Q: One arginine stands out on the target, the plasmid maintenance system killer protein: a long, positively charged side chain in a loop, right where a designed antibody is modelled to sit. What are the two partners?

Target: MTAYVIRYADRAARCKAALGTAQRASLEELEKRLSLNPFGAPAKSHRDNSWSATFEGGFIQYVVSNTHVVINVIDLVAA

Starting antibody, heavy and light chains: VH: EVQLVESGGGVVQPGGSLRLSCVASGFTFSDAEMNWVRQAPGKGLEWVAFVNNDGSRKYYAESVRGRFTISRDDSKNTVFLQMDSLRPEDTAIYYCAKQGYDDETDSYDYVLEHWGQGTLVTVSS VL: QSALTQPASVSGSPGQSITISCTGTSSNIGQYDYVSWYRQHPGEAPKAIIFDVSKRPSGISNRFSGSKFGNTASLTISGLQAEDEADYYCAAPAYGEKRLFGGGTKVTVL

Folding the sequences together gives this model.
Amino acid sequence: MTAYVIRYADRAARCKAALGTAQRASLEELEKRLSLNPFGAPAKSHRDNSWSATFEGGFIQYVVSNTHVVINVIDLVAA
Amino acid sequence: EVQLVESGGGVVQPGGSLRLSCVASGFTFSDAEMNWVRQAPGKGLEWVAFVNNDGSRKYYAESVRGRFTISRDDSKNTVFLQMDSLRPEDTAIYYCAKQGYDDETDSYDYVLEHWGQGTLVTVSS
Amino acid sequence: QSALTQPASVSGSPGQSITISCTGTSSNIGQYDYVSWYRQHPGEAPKAIIFDVSKRPSGISNRFSGSKFGNTASLTISGLQAEDEADYYCAAPAYGEKRLFGGGTKVTVL
């Protein structure tokens, strides 16, 4: 079983860098779970085949490349 | 009104094959995620298979993996279940079910929000 | 074996409240809020009555309510009526995009 590499688009990366300590810790826990299975609960899929998943204080939107075993986070929204 | 109508059930011998169909109406089929769920006589519900909106993701219960294939044809508003190498324990009513969609978050939900009336598959022993 | 455990039967008198439990693990019910409940009258297809732990689909009576505490989800039927006599199943997503159902609970109205 190969873990997915998580990459952030520029804007999402800046949003991550601006997170508070508790929000960042929660997001990093989510990243660990998604790297093992980007398609399972608690994640939800969208009609355009993107995904979203929540962490404490926000959510991320991402797309998955099974060919390259990569999760591309395209948006991050914090409360 | 959402309607799901299953067909293709019948009596087959062990090792035989059947292809179930579920014709959908009352919603945009190409946007939907679809499931098959079965219920053996006098028993509970068992999820069987899932297919997402464009057919790129398909998942199966361990009990049917390698023997059953889910597919969809959006031009016919139909989801299929190809059942091969049938066993007596596959005897059940097979339901087609539409997965829910949450308009508020613009995402699919895990609920099976609409069900057909089922089609009976009997695998004689 | 189902990963979600329900009592085999629950009974109550008309007008009373009953509660059906659905116990999973910290990896499913304990981790997320995607529990759904289905009612099945004899000879009929199941019908969703609760989703996302506590939400009711359109057309479902507010006598049905859902909750979750730890690894256990609960369906409560208040103002019990004869028509509530049916089988009830809980469900939740599982690893690998699978769906788990509970074993079912037969509700009897005395």

A: That arginine is the target's R47. In the starting model, heavy D31 in CDR-H1 forms a salt bridge with it, and heavy Y101 and Y108 in CDR-H3 lie against it. Around it are K44, S45 and H46 on a strand, N49 and W51 further along, and a loop from N37 to A43 that the light chain helps cover. Structures and verdicts alike are computed, by comparing modelled interfaces, and nothing here is measured. Numbering runs sequentially along each chain.

Q: Start with CDR-H3, where heavy Y101 rests on the target's R47. Does the heavy Y101F variant bind the target less or more avidly than the incumbent, which is the starting design?

A: More avidly, by prediction, so F101 is carried forward. The ring keeps its contact with R47, and only the tyrosine's hydroxyl is gone. That hydroxyl seems dispensable, though the contacts don't show where the gain comes from.

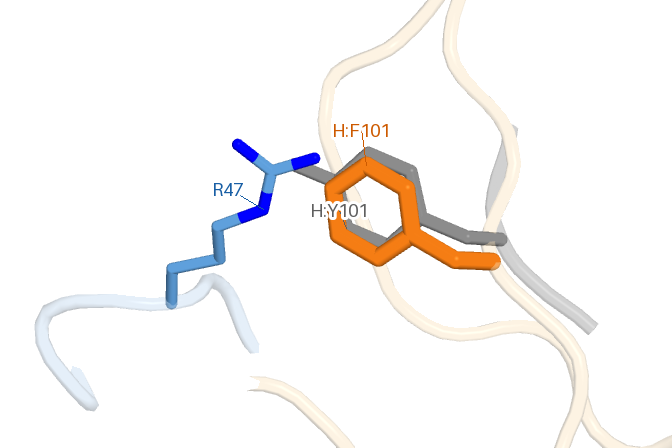
Heavy Y101F beside the target's R47, with the old side chain in gray, the new one in orange and the target's residue in blue. Throughout, dashed lines are the polar contacts of just the one model drawn; the text follows the consensus of the predictions, so the two can differ.

Q: Now the light chain. Y95 in CDR-L3 sits against the target's N37. Does light Y95K help or hurt?

A: It hurts, the predictions say, and the incumbent stays. Tyrosine's contact with N37 disappears, and lysine finds no lasting contact in its place. Swapping a broad aromatic ring for a flexible charged chain probably costs some of that surface.

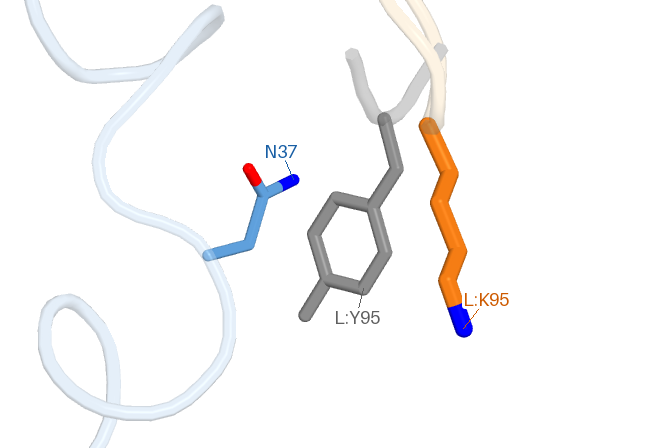
Light Y95K beside the target's N37.

Q: Heavy D109, also in CDR-H3, forms a salt bridge with the target's K44. Would you expect heavy D109E to help this binder engage the target?

A: Yes, it should help, according to the predictions, and E109 joins F101 in the incumbent. Glutamate has the same charge on a longer chain, yet the modelled salt bridge to K44 is lost. Elsewhere, heavy D106 now lies against R47 and heavy S107 hydrogen-bonds to H46. Those new contacts may outweigh the lost one.

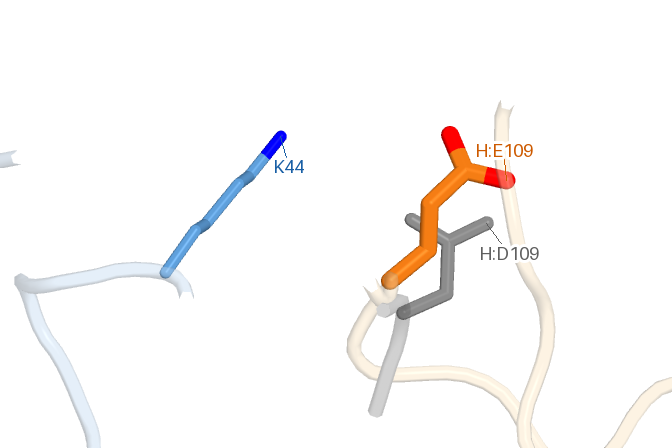
Heavy D109E beside the target's K44.

Q: Heavy Y110 in CDR-H3 covers the target's G40 and A41 and hydrogen-bonds to the backbone of A41 and A43. Does the heavy Y110R variant retain less affinity for the target than the incumbent?

A: Yes, it is predicted to retain less, so Y110 stays. Arginine still reaches backbone, now at F39 and A43, but the cover over G40 and A41 is gone. Three contacts vanish elsewhere: heavy D106 on R47, heavy S107 to H46, and light Y34 on K44. A charged chain is likely a poorer match than an aromatic ring for such small, uncharged residues.

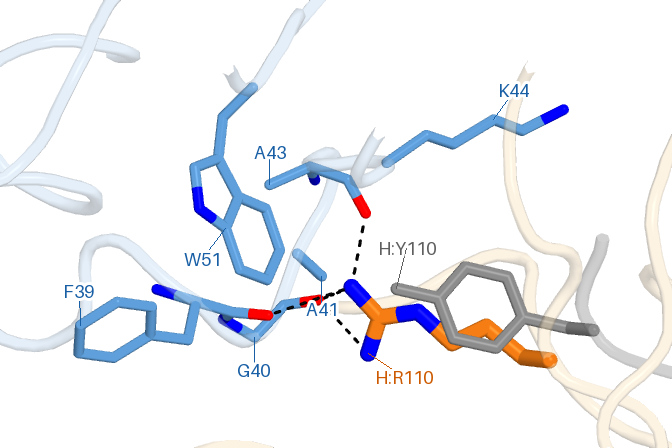
Heavy Y110R with the target's F39, G40, A41, A43, K44 and W51.

Q: Take light Y95K again, this time with heavy E109 in place. Does this variant bind less or more avidly than the incumbent?

A: Less avidly, by prediction, and the incumbent is unchanged. The contact with N37 is lost again. Light Y32 gains a hydrogen bond to the backbone of A41, but heavy R57 loses its hydrogen bond to N49 and light E97 its contact with W51. As before, losing the ring is a plausible part of the cost.

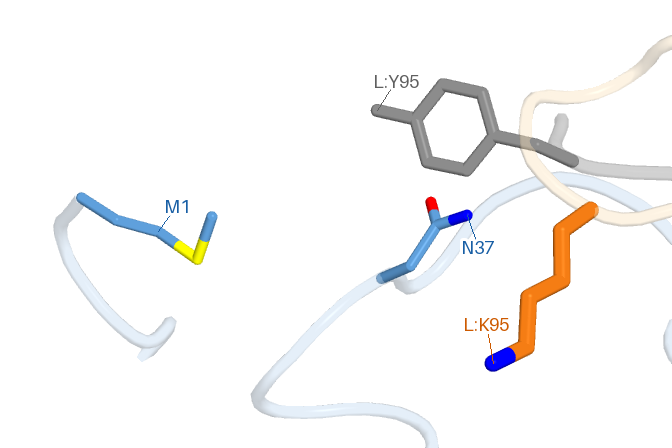
Light Y95K with the target's M1 and N37.

Q: Consider three changes at once: heavy S107D, heavy Y108L and light G96P. S107 touches the target's K44 and hydrogen-bonds to H46; Y108 pairs backbone to backbone with S45 and lies against S45, H46 and R47; G96 only grazes the loop from N37 to A41. Does the set help or hurt?

A: It hurts badly, by prediction, and none of the three is kept. The model can't place this variant reliably on the target, so its new contacts can't be read. Nor can the loss be pinned on any one change.

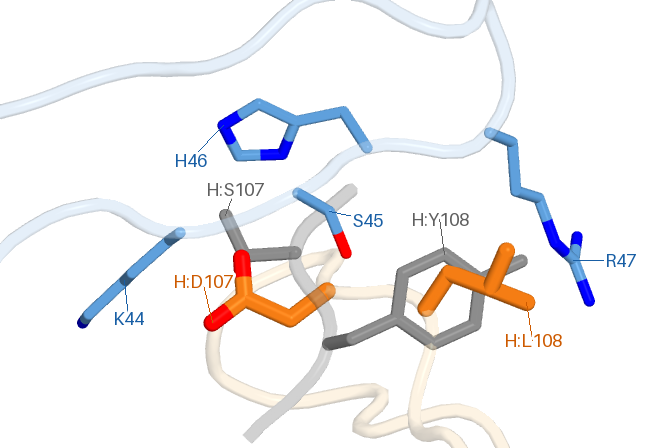
Heavy S107D and Y108L with the target's K44, S45, H46 and R47.

Q: Back to heavy F101, which lies against the target's R47. Would you expect heavy F101W to help the binder engage the target?

A: No, it should hinder engagement, and by a large margin in the predictions. F101 stays. Tryptophan still rests on R47, so that contact alone doesn't explain the drop. Heavy N53 and R57 both lose hydrogen bonds to N49, and heavy S107 trades its hydrogen bond to H46 for simple contact, while light E97 gains contact with G40. The larger ring may disturb its surroundings.

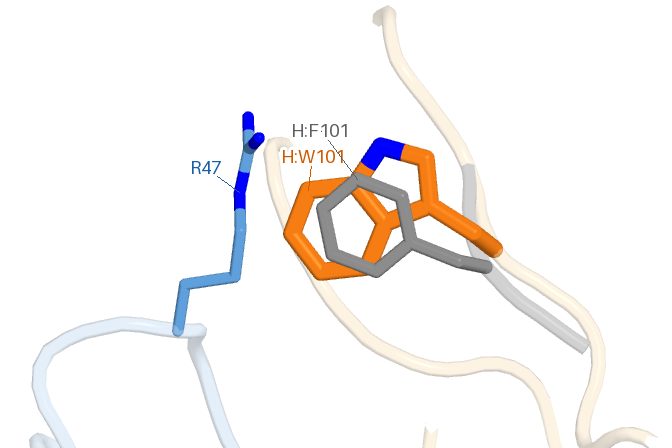
Heavy F101W beside the target's R47.

Q: Next, heavy Y110R together with light Q31F and light Y95F. Q31, in CDR-L1, only brushes the target's R33, while Y110 and Y95 make the contacts already described. Does this variant retain less affinity than the incumbent?

A: Yes, far less, by prediction, and the incumbent stands. Again there is no dependable placement to read contacts from. Y110R is also predicted to weaken binding on its own, so it may contribute here, but the shares of Q31F and Y95F remain unknown.

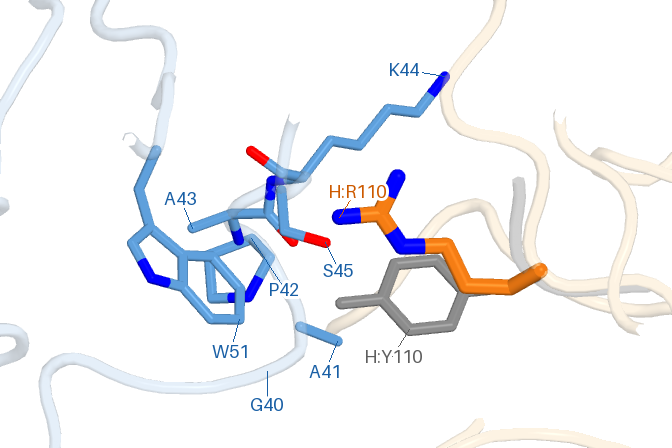
Heavy Y110R, with the variant laid onto the earlier design's pose, near the target's G40, A41, P42, A43, K44, S45 and W51.

Q: Heavy Y59 in CDR-H2 makes only slight contact with the target's F39. Does the heavy Y59L variant bind less or more avidly than the incumbent?

A: Less avidly, by prediction, so Y59 remains. Leucine loses even that slight touch. Light E97 shifts from W51 to F39 and G40, and heavy R57 loses its hydrogen bond to N49. Leucine is greasy but has no aromatic ring, which may matter beside F39.

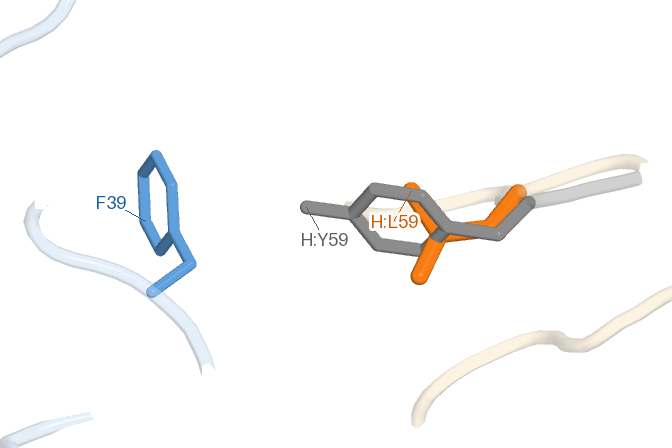
Heavy Y59L beside the target's F39.

Q: Light Y34 in CDR-L1 lies across the target's A41, P42 and K44 and hydrogen-bonds to the backbone of P42. Does light Y34H help or hurt?

A: It hurts, and the predicted loss is large, so Y34 is kept. Histidine only skims the same three residues, and the hydrogen bond is gone. Heavy R57 also loses F39 and N49, and heavy D106 its contact with R47. The smaller, more polar ring probably covers this patch less well.

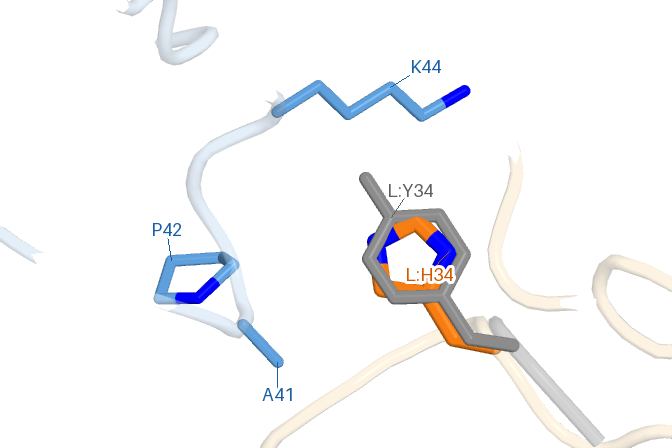
Light Y34H with the target's A41, P42 and K44.

Q: Light D52 in CDR-L2 sits at the edge, just touching the target's K44. Would you expect light D52F to help the binder engage the target?

A: No, it should hinder engagement, again strongly in the predictions. D52 stays. Phenylalanine makes no lasting contact, and two heavy-chain contacts go too: D106 on R47 and S107 to H46. Removing a negative charge near a positive lysine is a likely part of the cost, though so slight a contact hardly accounts for so large a drop.

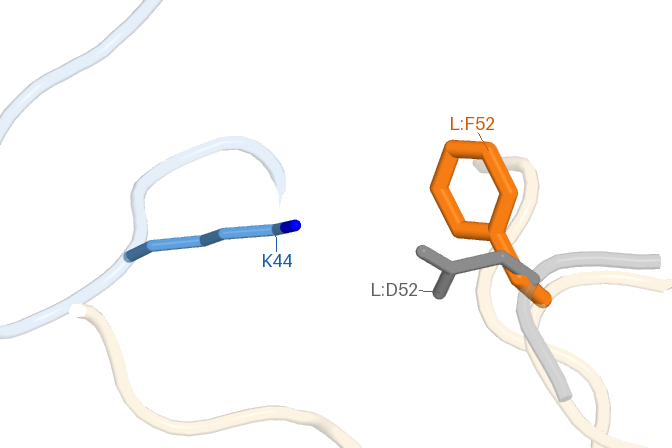
Light D52F beside the target's K44.

Q: Heavy D106 in CDR-H3 forms a salt bridge with the target's R47, lies against it, and hydrogen-bonds through its own backbone to H46. Does the heavy D106E variant retain less affinity than the incumbent?

A: Yes, it is predicted to retain less, and D106 stays. The salt bridge and the H46 bond survive, and a backbone pairing with R47 appears, but the close contact with R47 goes. Heavy T105 and S107 gain contacts with H46, while S107's hydrogen bond there, heavy R57's to N49, and light E97's contact with W51 are lost. Charge is unchanged, so the extra length is the likelier problem.

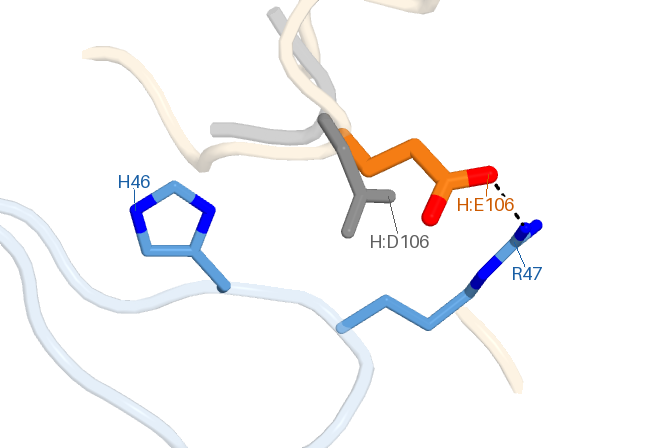
Heavy D106E with the target's H46 and R47.

Q: Light E97 in CDR-L3 lies against the target's W51. Does the light E97Y variant bind less or more avidly than the incumbent?

A: Less avidly, by prediction, so E97 stays. Tyrosine has a ring to offer, yet it makes no lasting contact with W51. Light Y32 gains a hydrogen bond to the backbone of A41, while heavy R57 loses its own to N49. The bulkier side chain may simply not fit here.

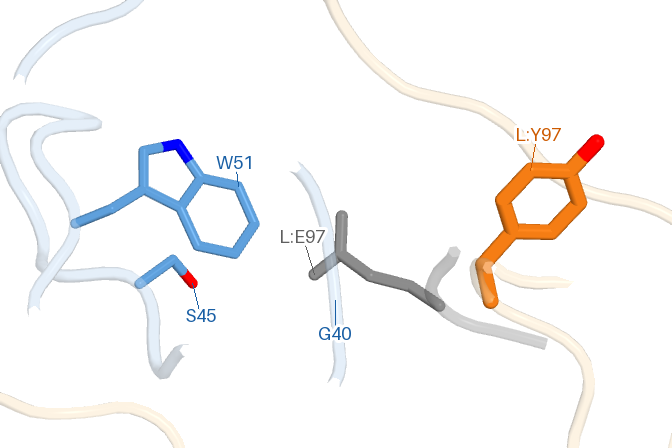
Light E97Y with the target's G40, S45 and W51.

Q: Heavy F101 once more, against the target's R47. Does heavy F101S help or hurt?

A: It hurts badly, the predictions say, and F101 stays. Serine hydrogen-bonds to R47, and heavy D103 gains a salt bridge there, while heavy T105 and S107 pick up contacts with H46. Against that, heavy D31 loses its salt bridge with R47, D106 its contact there, and R57 its hydrogen bond to N49. A small polar side chain probably can't replace the ring's broad surface.

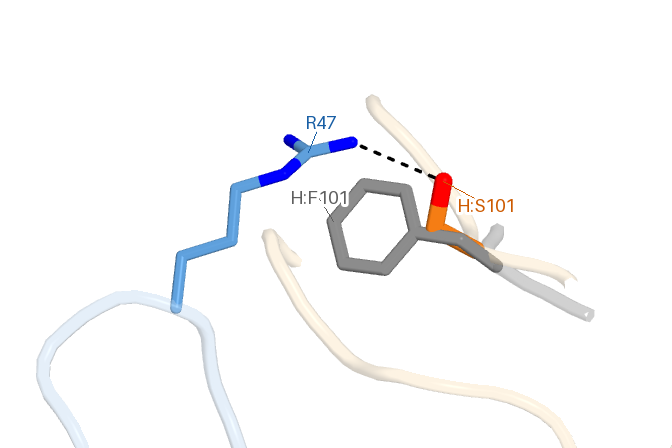
Heavy F101S beside the target's R47.

Q: Now three changes together: heavy E33Y in CDR-H1, and light Y95K and R99N in CDR-L3. E33 just touches the target's S45, Y95 lies against N37, and R99 has no lasting contact. Would you expect the set to help the binder engage the target?

A: Yes, it should help, by prediction, and all three changes are carried forward. Heavy Y33 hydrogen-bonds to S45, light K95 only grazes N37, and N99 stays clear of the target. Heavy D103 gains a salt bridge with R47, while D106 loses its contact with R47 beyond the salt bridge, and Y108 its contact with S45 beyond the backbone pairing. Y95K alone is predicted to weaken earlier incumbents, so something else in the set may compensate, but nothing isolates which change.

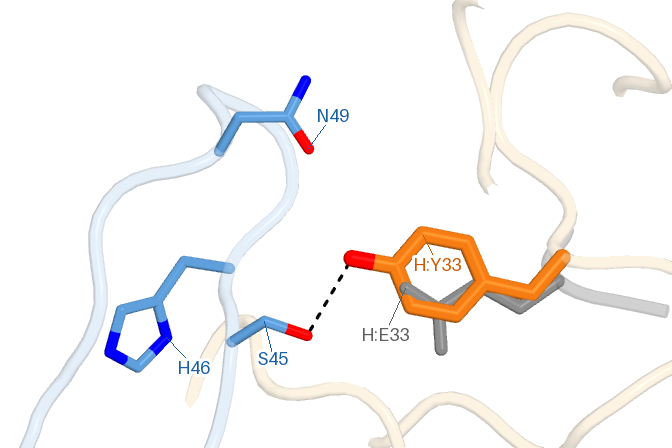
Heavy E33Y with the target's S45, H46 and N49.

Q: Which design is the overall best, then?

A: This last incumbent, carrying heavy E33Y, Y101F and D109E with light Y95K and R99N. It is predicted to bind far better than the start, though whether it really binds is unknown.

Final antibody, heavy and light chains: VH: EVQLVESGGGVVQPGGSLRLSCVASGFTFSDAYMNWVRQAPGKGLEWVAFVNNDGSRKYYAESVRGRFTISRDDSKNTVFLQMDSLRPEDTAIYYCAKQGFDDETDSYEYVLEHWGQGTLVTVSS VL: QSALTQPASVSGSPGQSITISCTGTSSNIGQYDYVSWYRQHPGEAPKAIIFDVSKRPSGISNRFSGSKFGNTASLTISGLQAEDEADYYCAAPAKGEKNLFGGGTKVTVL

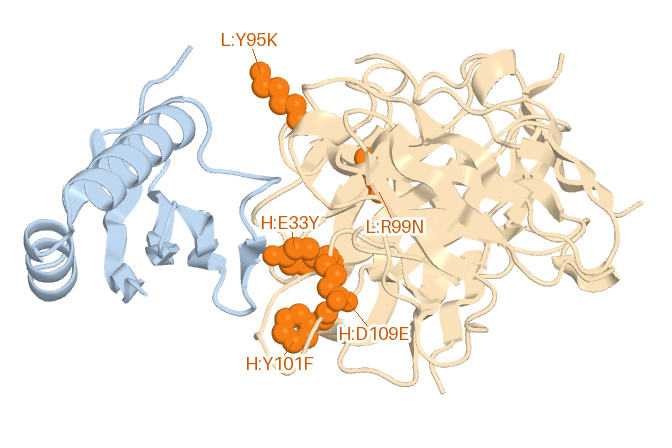
The whole final complex, with the target in pale blue, the binder in pale orange, and the side chains that differ from the start as orange spheres.

Q: What does this target want from a binder?

A: Around the target's R47, the predictions favor negative charge plus one flat ring of moderate size. Heavy D31, D103 and D106 supply the charge in the final model, and D106 is favored over the longer glutamate. At heavy 101, phenylalanine is favored over tyrosine, while tryptophan and serine both look costly.

Over the loop at A41 and P42, they favor tyrosines that combine a ring with a hydrogen bond to the target's backbone: heavy Y110 and light Y34. Arginine at the first and histidine at the second are best avoided. Heavy Y59, light E97 and light D52 are also worth keeping against the replacements tried, even where their contacts are slight.

Heavy R57's hydrogen bond to N49 deserves protection, since it disappears in many of the weaker variants, though that is an association and R57 itself is never changed. Glutamate at heavy 109 is favored despite losing a salt bridge. Light 95 remains unsettled: lysine looks unfavorable alone but sits in the best design, whose tyrosine at heavy 33 is promising, not proven.